Engineer: The target is ribosomal protein YlxQ from unclassified Candidatus Cloacimonadota.

Target sequence: MGSEEKYSHIINLMQFARKAGKMVSGTDACLRDLRNNNLKLIIIAEDTSLKTVKRITDARNILESAVPIIRWGTQKELSSALGLPISGIFGIKDGQFAAKVLEYYSN

Starting minibinder: SRRTPEVRRELIALIRYIVRKFRRADKYDHHRALLRAAERGGNLEKIIEILLAAAKGLPPKDKREIRAVLRRLRRRLA

The two are predicted to dock like this:
């Protein structure tokens, strides 16, 4: 699958998840929902600082959470596509959206 | 890589085993999505990393065994 097609599919899924109320953005919001076991997938933009990435990965390790984390996109592209303030961390709260993102990301 | 087709076959077999053994452990529905990706020529390194994280939700003995296989497959791609 070409990278342009994969990009479009994942962006569309994230936009649909947001419209459905199934997305959160920002480090603190994602950490909160991770602690509350509300997340099915975490998407970390590839240009997110190592310090911020470590906050997420450390929390997942301490909680022994099985929630997948993927590195994909840039903060500007993802935030702009979602109509949100600049963020490097996004969470999907729905299993079907998360599974489809993982499938395209892995393809 | 010359080893990629062999790793893909073994990874597909592992994912099928996980899906069959843990029908109700698939609460994130990602095992079936990753199986489809693997069967369609998907990126094995990405699939393995996602499965390593997902294995944390399995019983301790299965977690150790499945993670050991996944790490061995990852080494063969390197």
């Amino acid at each position: 699958m070409g990278s342009e097609e994969k990009y479009s599919h994942i962006i569309n899924l994230m936009q649909f998840a947001r419209k459905a109320g199934k997305m959160v953005s920002g480090t603190d919001a994602c950490l909160r929902d991770l602690r509350n076991n509300n997340l099915k997938l975490i998407i970390i933009a590839e240009d997110t600082s190592l310090k911020t990435v470590k906050r997420i990965t450390d929390a997942r390790n301490i909680l022994e959470s099985a929630v997948p984390i993927i590195r994909w996109g840039t903060q500007k592209e993802l935030s702009s596509a979602l109509g949100l303030p600049i963020s490097g961390i996004f969470g999907i709260k729905d299993g079907q959206f998360a599974a489809k993102v993982l499938e395209y990301y892995s393809n | 890589s010359r080893r990629t087709p062999e790793v893909r076959r073994e990874l597909i077999a592992l994912i099928r085993y996980i899906v069959r053994k843990f029908r109700r452990a698939d609460k994130y529905d990602h095992h079936r999505a990753l199986l489809r990706a693997a069967e369609r020529g998907g990126n094995l390194e990405k699939i393995i990393e996602i499965l390593l994280a997902a294995a944390k939700g399995l019983p301790p003995k299965d977690k150790r065994e499945i993670r050991a296989v996944l790490r061995r497959l990852r080494r063969r791609l390197a």

Analyst: Every structure and effect on binding discussed here is computed rather than measured.

Engineer: Is the Y28W/R36A candidate a stronger or weaker binder than the starting design?

Analyst: Weaker, by prediction. On binder helix 2, Arg36 lies against target Glu103 and forms a salt bridge, which the short, neutral alanine cannot keep. Binder Tyr28 only grazes target Gly95 and Ala99, and tryptophan finds no lasting contact. The lost charge pair is the likelier cause, though the mutations come together.

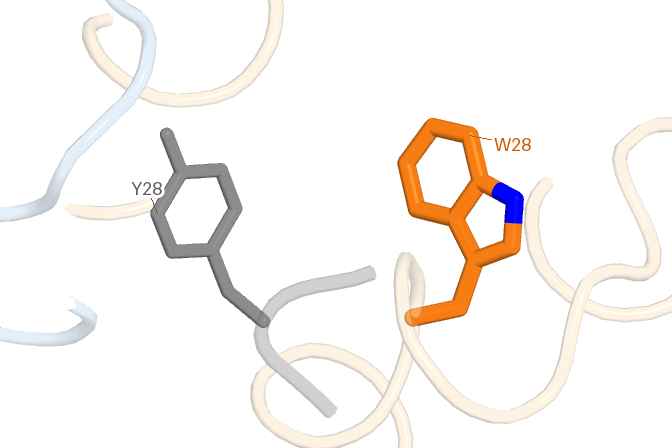
Y28W with the old binder overlaid on the new pose, the old side chain gray and the new orange; target residues, blue in close-ups, are too distant to appear. Dashes in these pictures mark polar contacts in a single prediction; some don't hold up in repeat predictions, and the text doesn't count them.

Engineer: Is I47E/K56Q an improvement over the running best?

Analyst: No, it's a large predicted step backward. On binder helix 3, Ile47 rests against target Ser106, while Lys56 hydrogen-bonds to target Asn61 and contacts Ala66, near the positive Arg60. The candidate cannot be placed reliably, so its contacts are unknown. Putting a charge in place of a packed hydrophobic side chain may outweigh any relief of repulsion.

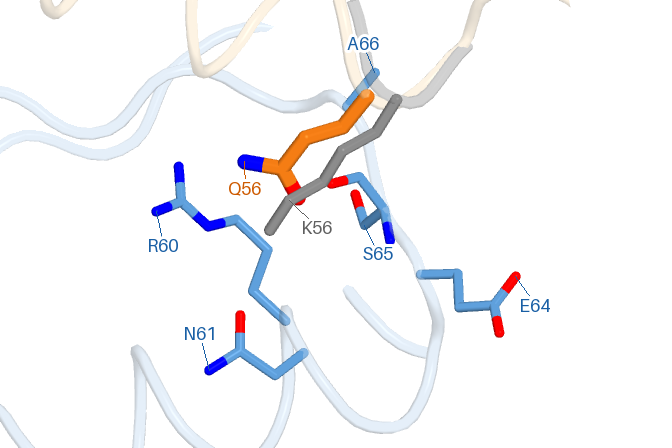
K56Q overlaid on the earlier pose, with target Arg60, Asn61 and Ala66.

Engineer: Where does G42T/I47S fall: stronger binder, weaker binder or no change?

Analyst: A much weaker predicted binder, with no dependable pose. The binder's loop residue Gly42 skims target Ser106 and Asn107, and threonine may restrict that turn. Serine also removes most of the nonpolar surface that binder Ile47 offers target Ser106. Either mutation could be responsible.

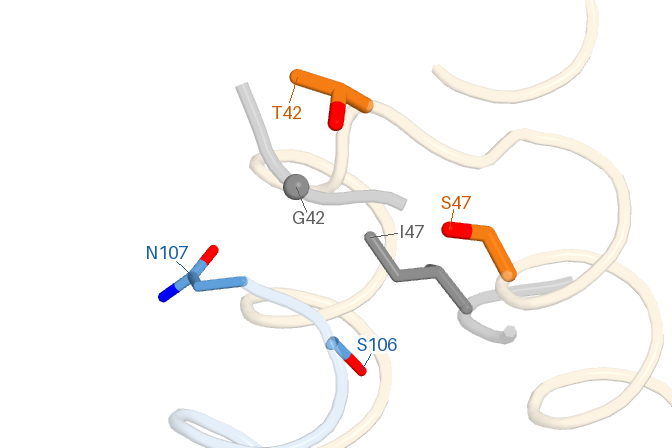
G42T/I47S beside target Ser106 and Asn107.

Engineer: Does A37N/K46D bind more strongly or more weakly than the running best?

Analyst: Far more weakly, the prediction says, and its placement is uncertain. Ala37 on binder helix 2 fits against target Ser106, where asparagine may be too large. Lys46 on binder helix 3 leans on target Tyr105, close to Lys6. Aspartate would remove that like-charge pairing, but it lacks lysine's long carbon chain for packing against the tyrosine.

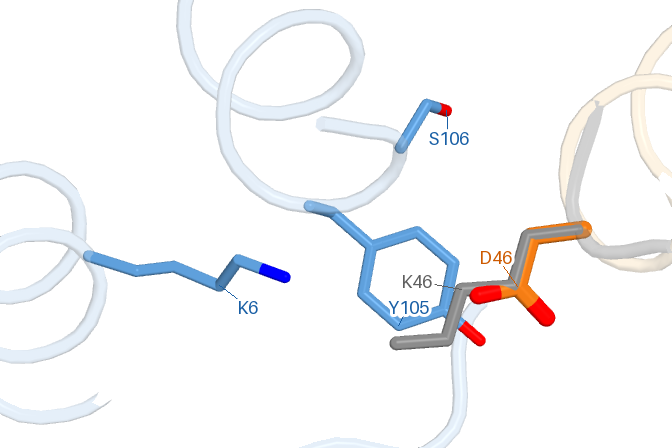
K46D overlaid on the earlier pose, with target Lys6, Tyr105 and Ser106.

Engineer: Does A53S improve on the running best?

Analyst: No, it's predicted to be on par. Ala53 on binder helix 3 brushes target Arg60, Ser65 and Ala66, and serine's hydroxyl adds a hydrogen bond to Arg60. Meanwhile binder His30 trades target Leu102 for Ala66, and binder Ile50 trades target Pro68 and Leu102 for Ile70. Gains and losses may cancel, and the starting design stays.

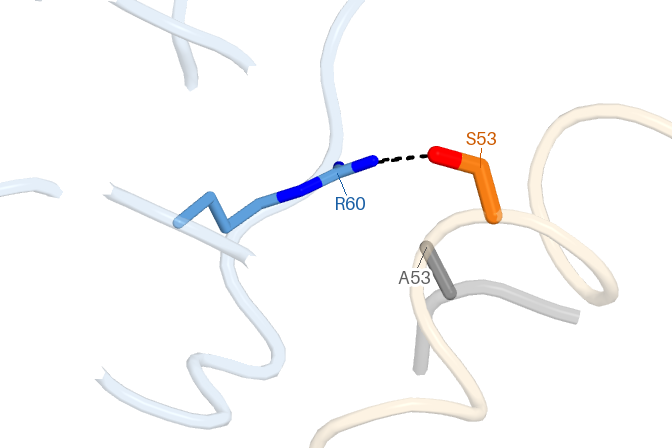
A53S beside target Arg60.

Engineer: How would you sort H30Q/R74Q: stronger, weaker or unchanged?

Analyst: Much stronger in the prediction, so it becomes the running best. His30 on binder helix 2 contacts target Leu102. Glutamine keeps that contact, adds target Ala99 and hydrogen-bonds to the backbone of target Lys40, plausibly because its flexible amide reaches where the ring does not. Binder Lys27 and Ala33 also settle against target Ala66 and Glu103, respectively. Position 74 on binder helix 4 has no persistent contact before or after. That points toward Gln30 without isolating it, and both mutations carry forward.

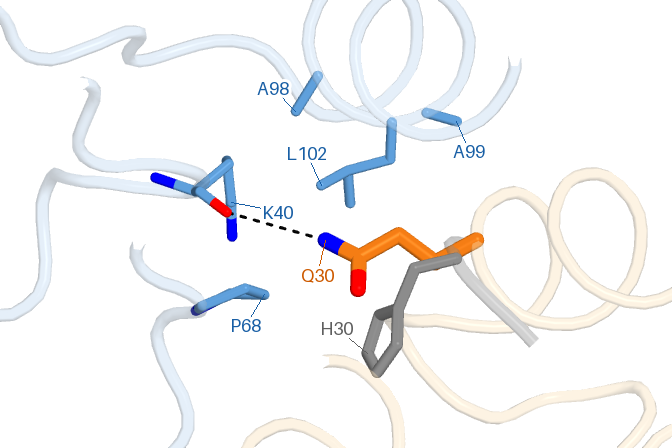
H30Q among target Lys40, Pro68, Ala99 and Leu102.

Engineer: Is A37L/K46H stronger or weaker than that running best?

Analyst: Predicted to be far weaker, without a trustworthy pose. Binder Ala37 now sits just within reach of target Glu103 and Ser106, and leucine may crowd them. Binder Lys46 both lies along target Tyr105 and hydrogen-bonds to its backbone, which a shorter, stiffer histidine may not manage.

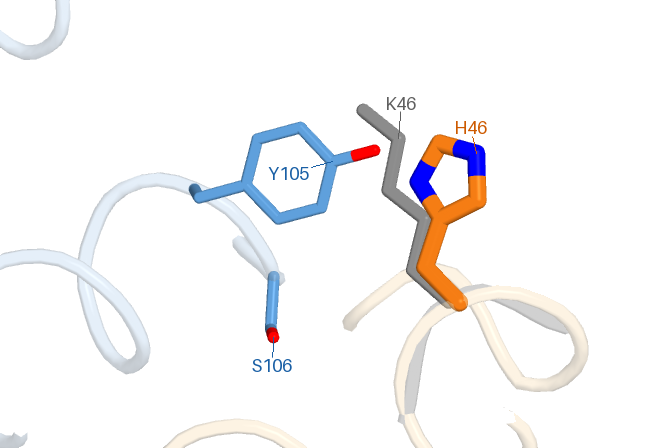
K46H overlaid on the earlier pose, with target Tyr105 and Ser106.

Engineer: Is R3I an improvement?

Analyst: No, a large computed step backward. Neither arginine nor isoleucine at this site on binder helix 1 holds a target contact. Elsewhere, binder Lys27 loses target Ala66 and binder Ile50 loses target Pro68. The contacts don't explain how the mutation produces those losses.

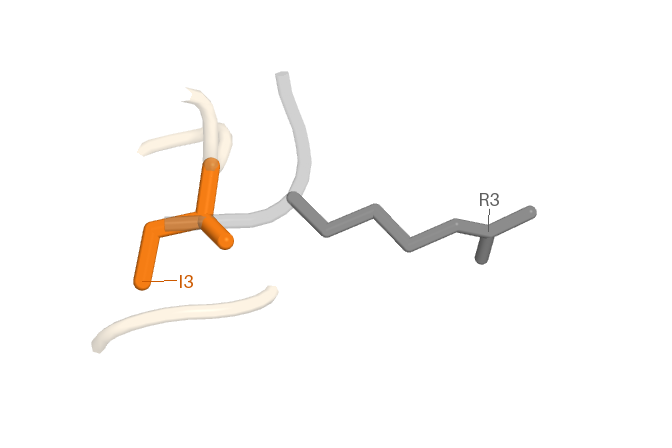
R3I with the old binder overlaid on the new pose and no target residue near enough to draw.

Engineer: Which bin takes N43W/A53N: stronger, weaker or no change?

Analyst: Weaker, by a wide predicted margin, and no reliable arrangement emerges. The binder's loop residue Asn43 makes a backbone-to-backbone hydrogen bond with target Ser106, and bulky tryptophan may distort that loop. Binder Ala53 lightly meets target Arg60, Ala66, Val67 and Pro68, a partly nonpolar patch that may suit asparagine poorly.

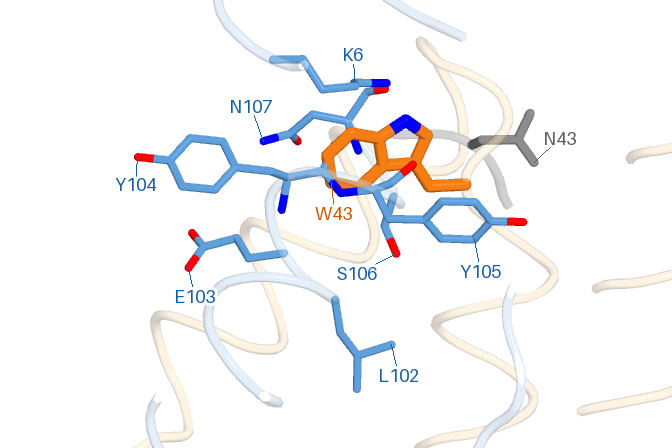
N43W overlaid on the earlier pose, with target Lys6 and Leu102 through Asn107.

Engineer: Is R36Q/I47N a stronger or weaker binder?

Analyst: Expected to be much weaker, with its position on the target unresolved. Glutamine lacks the charge binder Arg36 uses to pair with target Glu103, and asparagine puts a polar group where binder Ile47 meets target Ser106. Every replacement of Ile47 so far fares badly, but always alongside another mutation.

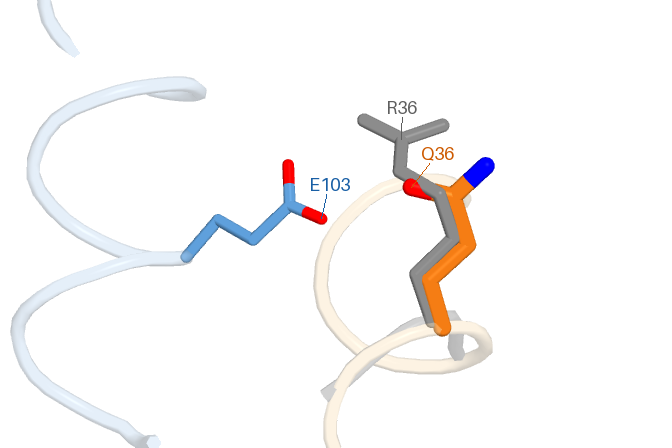
R36Q overlaid on the earlier pose, with target Glu103.

Engineer: Does D29P improve binding?

Analyst: No, predicted binding falls sharply. Asp29 on binder helix 2 hardly reaches target Gln96 and Ala99. Proline sits more closely against target Gly95 and Ala99, while binder Lys27 loses target Ala66. Proline has no backbone amide hydrogen and constrains the helix, which may cost more than the added packing returns.

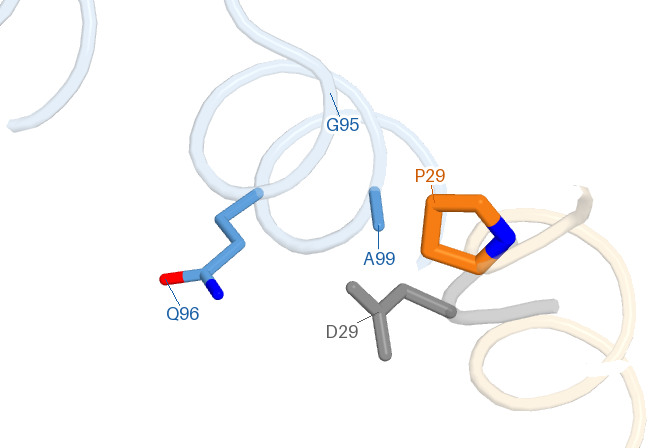
D29P beside target Gly95, Gln96 and Ala99.

Engineer: Sort L34R for me: stronger, weaker or no change?

Analyst: Far weaker as modelled, with no settled pose. Leu34 on binder helix 2 makes only glancing contact with target Leu102 and Ser106. It may support the binder's own helix packing beneath the interface, where a long, charged arginine would be hard to bury.

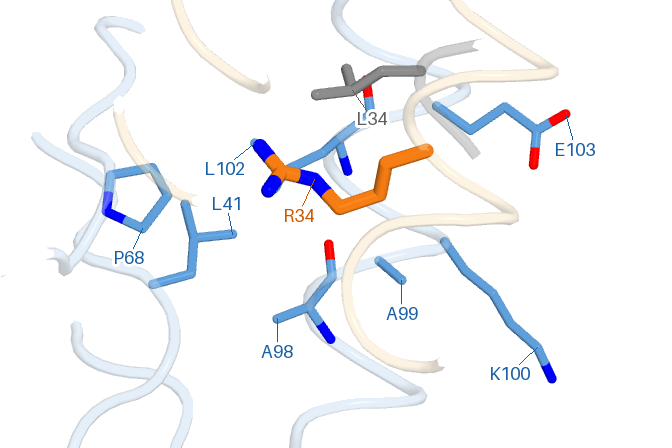
L34R overlaid on the earlier pose, with target residues including Pro68, Ala99, Leu102 and Glu103.

Engineer: Is R36V stronger or weaker than the running best?

Analyst: Much weaker, by prediction. Valine loses binder Arg36's packing and salt bridge with target Glu103 and gains nothing steady. The pose shifts, separating binder Ala33 from target Glu103, binder Ile47 from target Ser106, and binder Lys56 from target Arg60. This single mutation suggests that arginine anchors the helix, although valine's poor fit in helices may contribute.

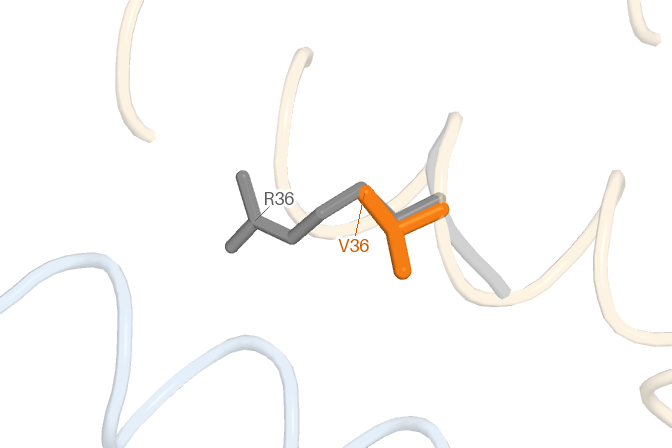
R36V with the old binder overlaid on the new pose and no target residue within drawing range.

Engineer: Is D29N/I50L an improvement?

Analyst: No, it's a major predicted setback. Asparagine at binder position 29 stays peripheral, grazing target Gly95 as well as Gln96 and Ala99. Ile50 on binder helix 3 nestles against target Pro68, Leu102 and Tyr105, whereas leucine misses Pro68. This hydrophobic patch may be sensitive to side-chain branching, but losing the aspartate's charge could also matter.

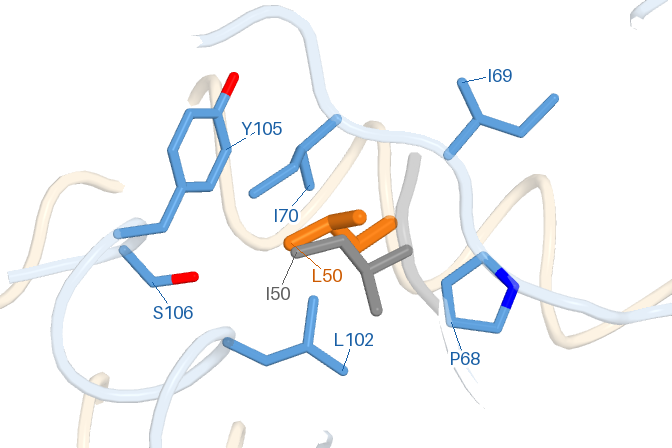
I50L among target Pro68, Ile70, Leu102 and Tyr105.

Engineer: Does G42D/G57Q count as stronger, weaker or unchanged?

Analyst: Much weaker in the prediction, and it cannot be positioned with confidence. Binder Gly42 skirts target Ser106 and Asn107, while Gly57 on binder helix 3 just reaches target Ala66. Glycine allows close approaches and unusual backbone angles, so either site might resist gaining a side chain.

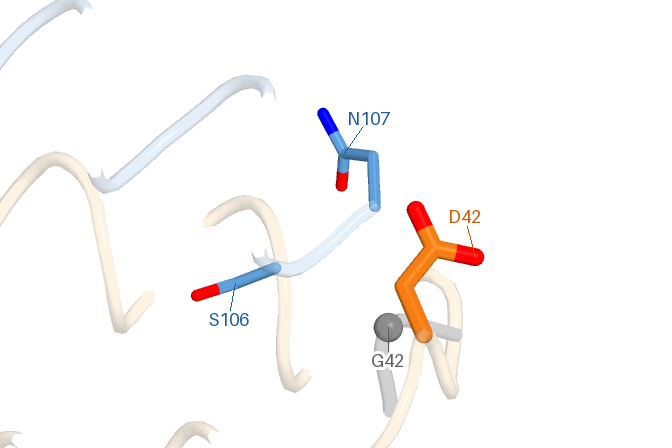
G42D overlaid on the earlier pose, with target Ser106 and Asn107.

Engineer: Is N43S a stronger or weaker binder?

Analyst: A far weaker predicted binder, lacking a reliable pose. Binder Asn43 bonds to target Ser106 through its backbone, which serine could do in principle, so that contact alone doesn't explain the result. Asparagine may favor the turn that presents the backbone, an inference that also fits the tryptophan candidate.

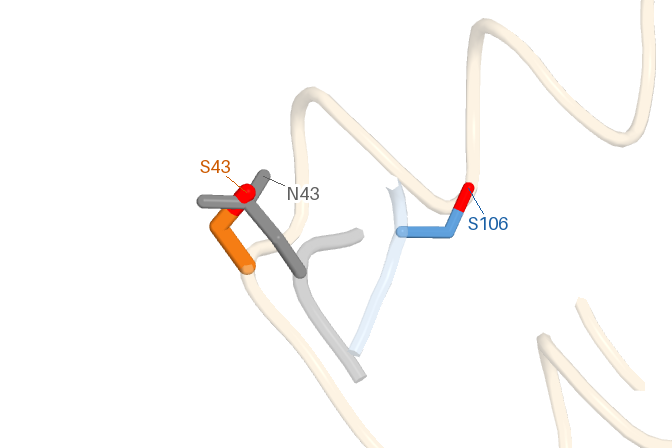
N43S overlaid on the earlier pose, with target Ser106.

Engineer: Does A54L improve on the running best?

Analyst: Yes, it's a predicted improvement and carries forward. Ala54 on binder helix 3 scarcely reaches target Ala66, while leucine extends to rest on target Pro68. Binder Ile50 also gains target Ile70, so fuller coverage of this nonpolar patch probably helps. In a binder loop, Asp26 gains a salt bridge with target Lys40, although binder Lys27 also brings its like charge near that lysine.

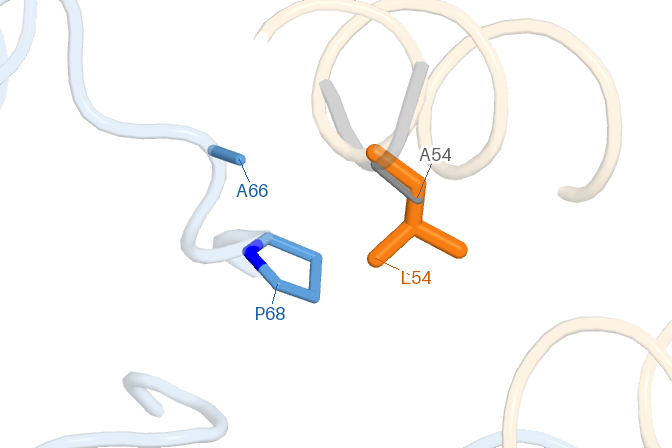
A54L beside target Ala66 and Pro68.

Engineer: Where does R23P/K56R belong: stronger, weaker or no change?

Analyst: No appreciable predicted change, so neither mutation is kept. Binder loop position 23 has no stable target contact either way. Binder Lys56 lies against target Ser65 and Ala66. Arginine keeps both and adds hydrogen bonds to target Asn61 and the Ser65 backbone, but remains near the positive target Arg60. The new bonds may do little more than replace bonds to water.

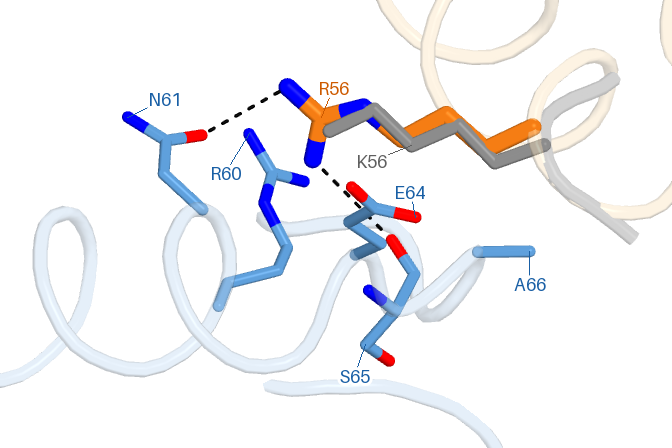
K56R beside target Arg60, Asn61, Ser65 and Ala66.

Engineer: Which design is best overall?

Analyst: The one carrying H30Q/A54L/R74Q. It is predicted to bind far better than the start, with a confidently modelled interface.

Final sequence: SRRTPEVRRELIALIRYIVRKFRRADKYDQHRALLRAAERGGNLEKIIEILLALAKGLPPKDKREIRAVLRRLQRRLA

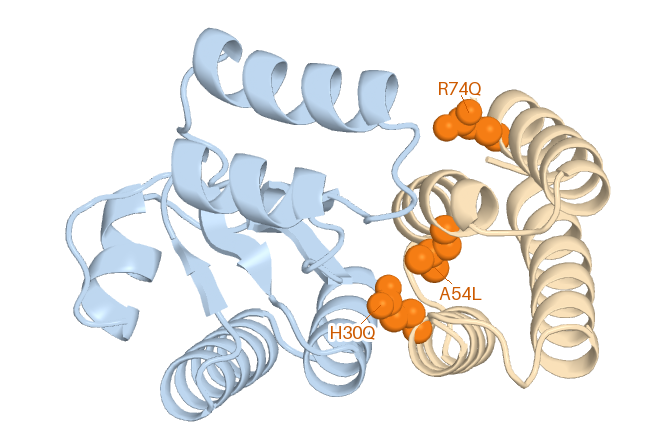
The whole final complex, with the target pale blue, the binder pale orange and the H30Q/A54L/R74Q side chains as orange spheres.

Engineer: What does this target want from a binder?

Analyst: The predictions favor hydrophobic side chains on binder helix 3: Ile50 against target Pro68, Ile70, Leu102 and Tyr105, Leu54 and a small residue at 53 beside target Pro68, and Ile47 against target Ser106. On binder helix 2, they favor long positive side chains, Arg36 and Arg40, paired with target Glu103, along with Gln30 over target Ala99 and Leu102 and a compact Ala33 next to it. Around the edges, binder Asp26 pairs with target Lys40, binder Lys46 holds target Tyr105, and the binder's Gly42 and Asn43 turn presents its backbone to target Ser106.

They argue against replacing binder Arg36 or Asn43, or introducing proline at 29, arginine at 34 or isoleucine at 3, even though that last site has no steady target contact. With less certainty, because the mutations come in pairs, they disfavor polar residues at binder position 47, larger ones at 37 or 42, shorter ones at 46 and leucine at 50. Extra hydrogen bonds around target Arg60 and Asn61 bring no clear predicted gain.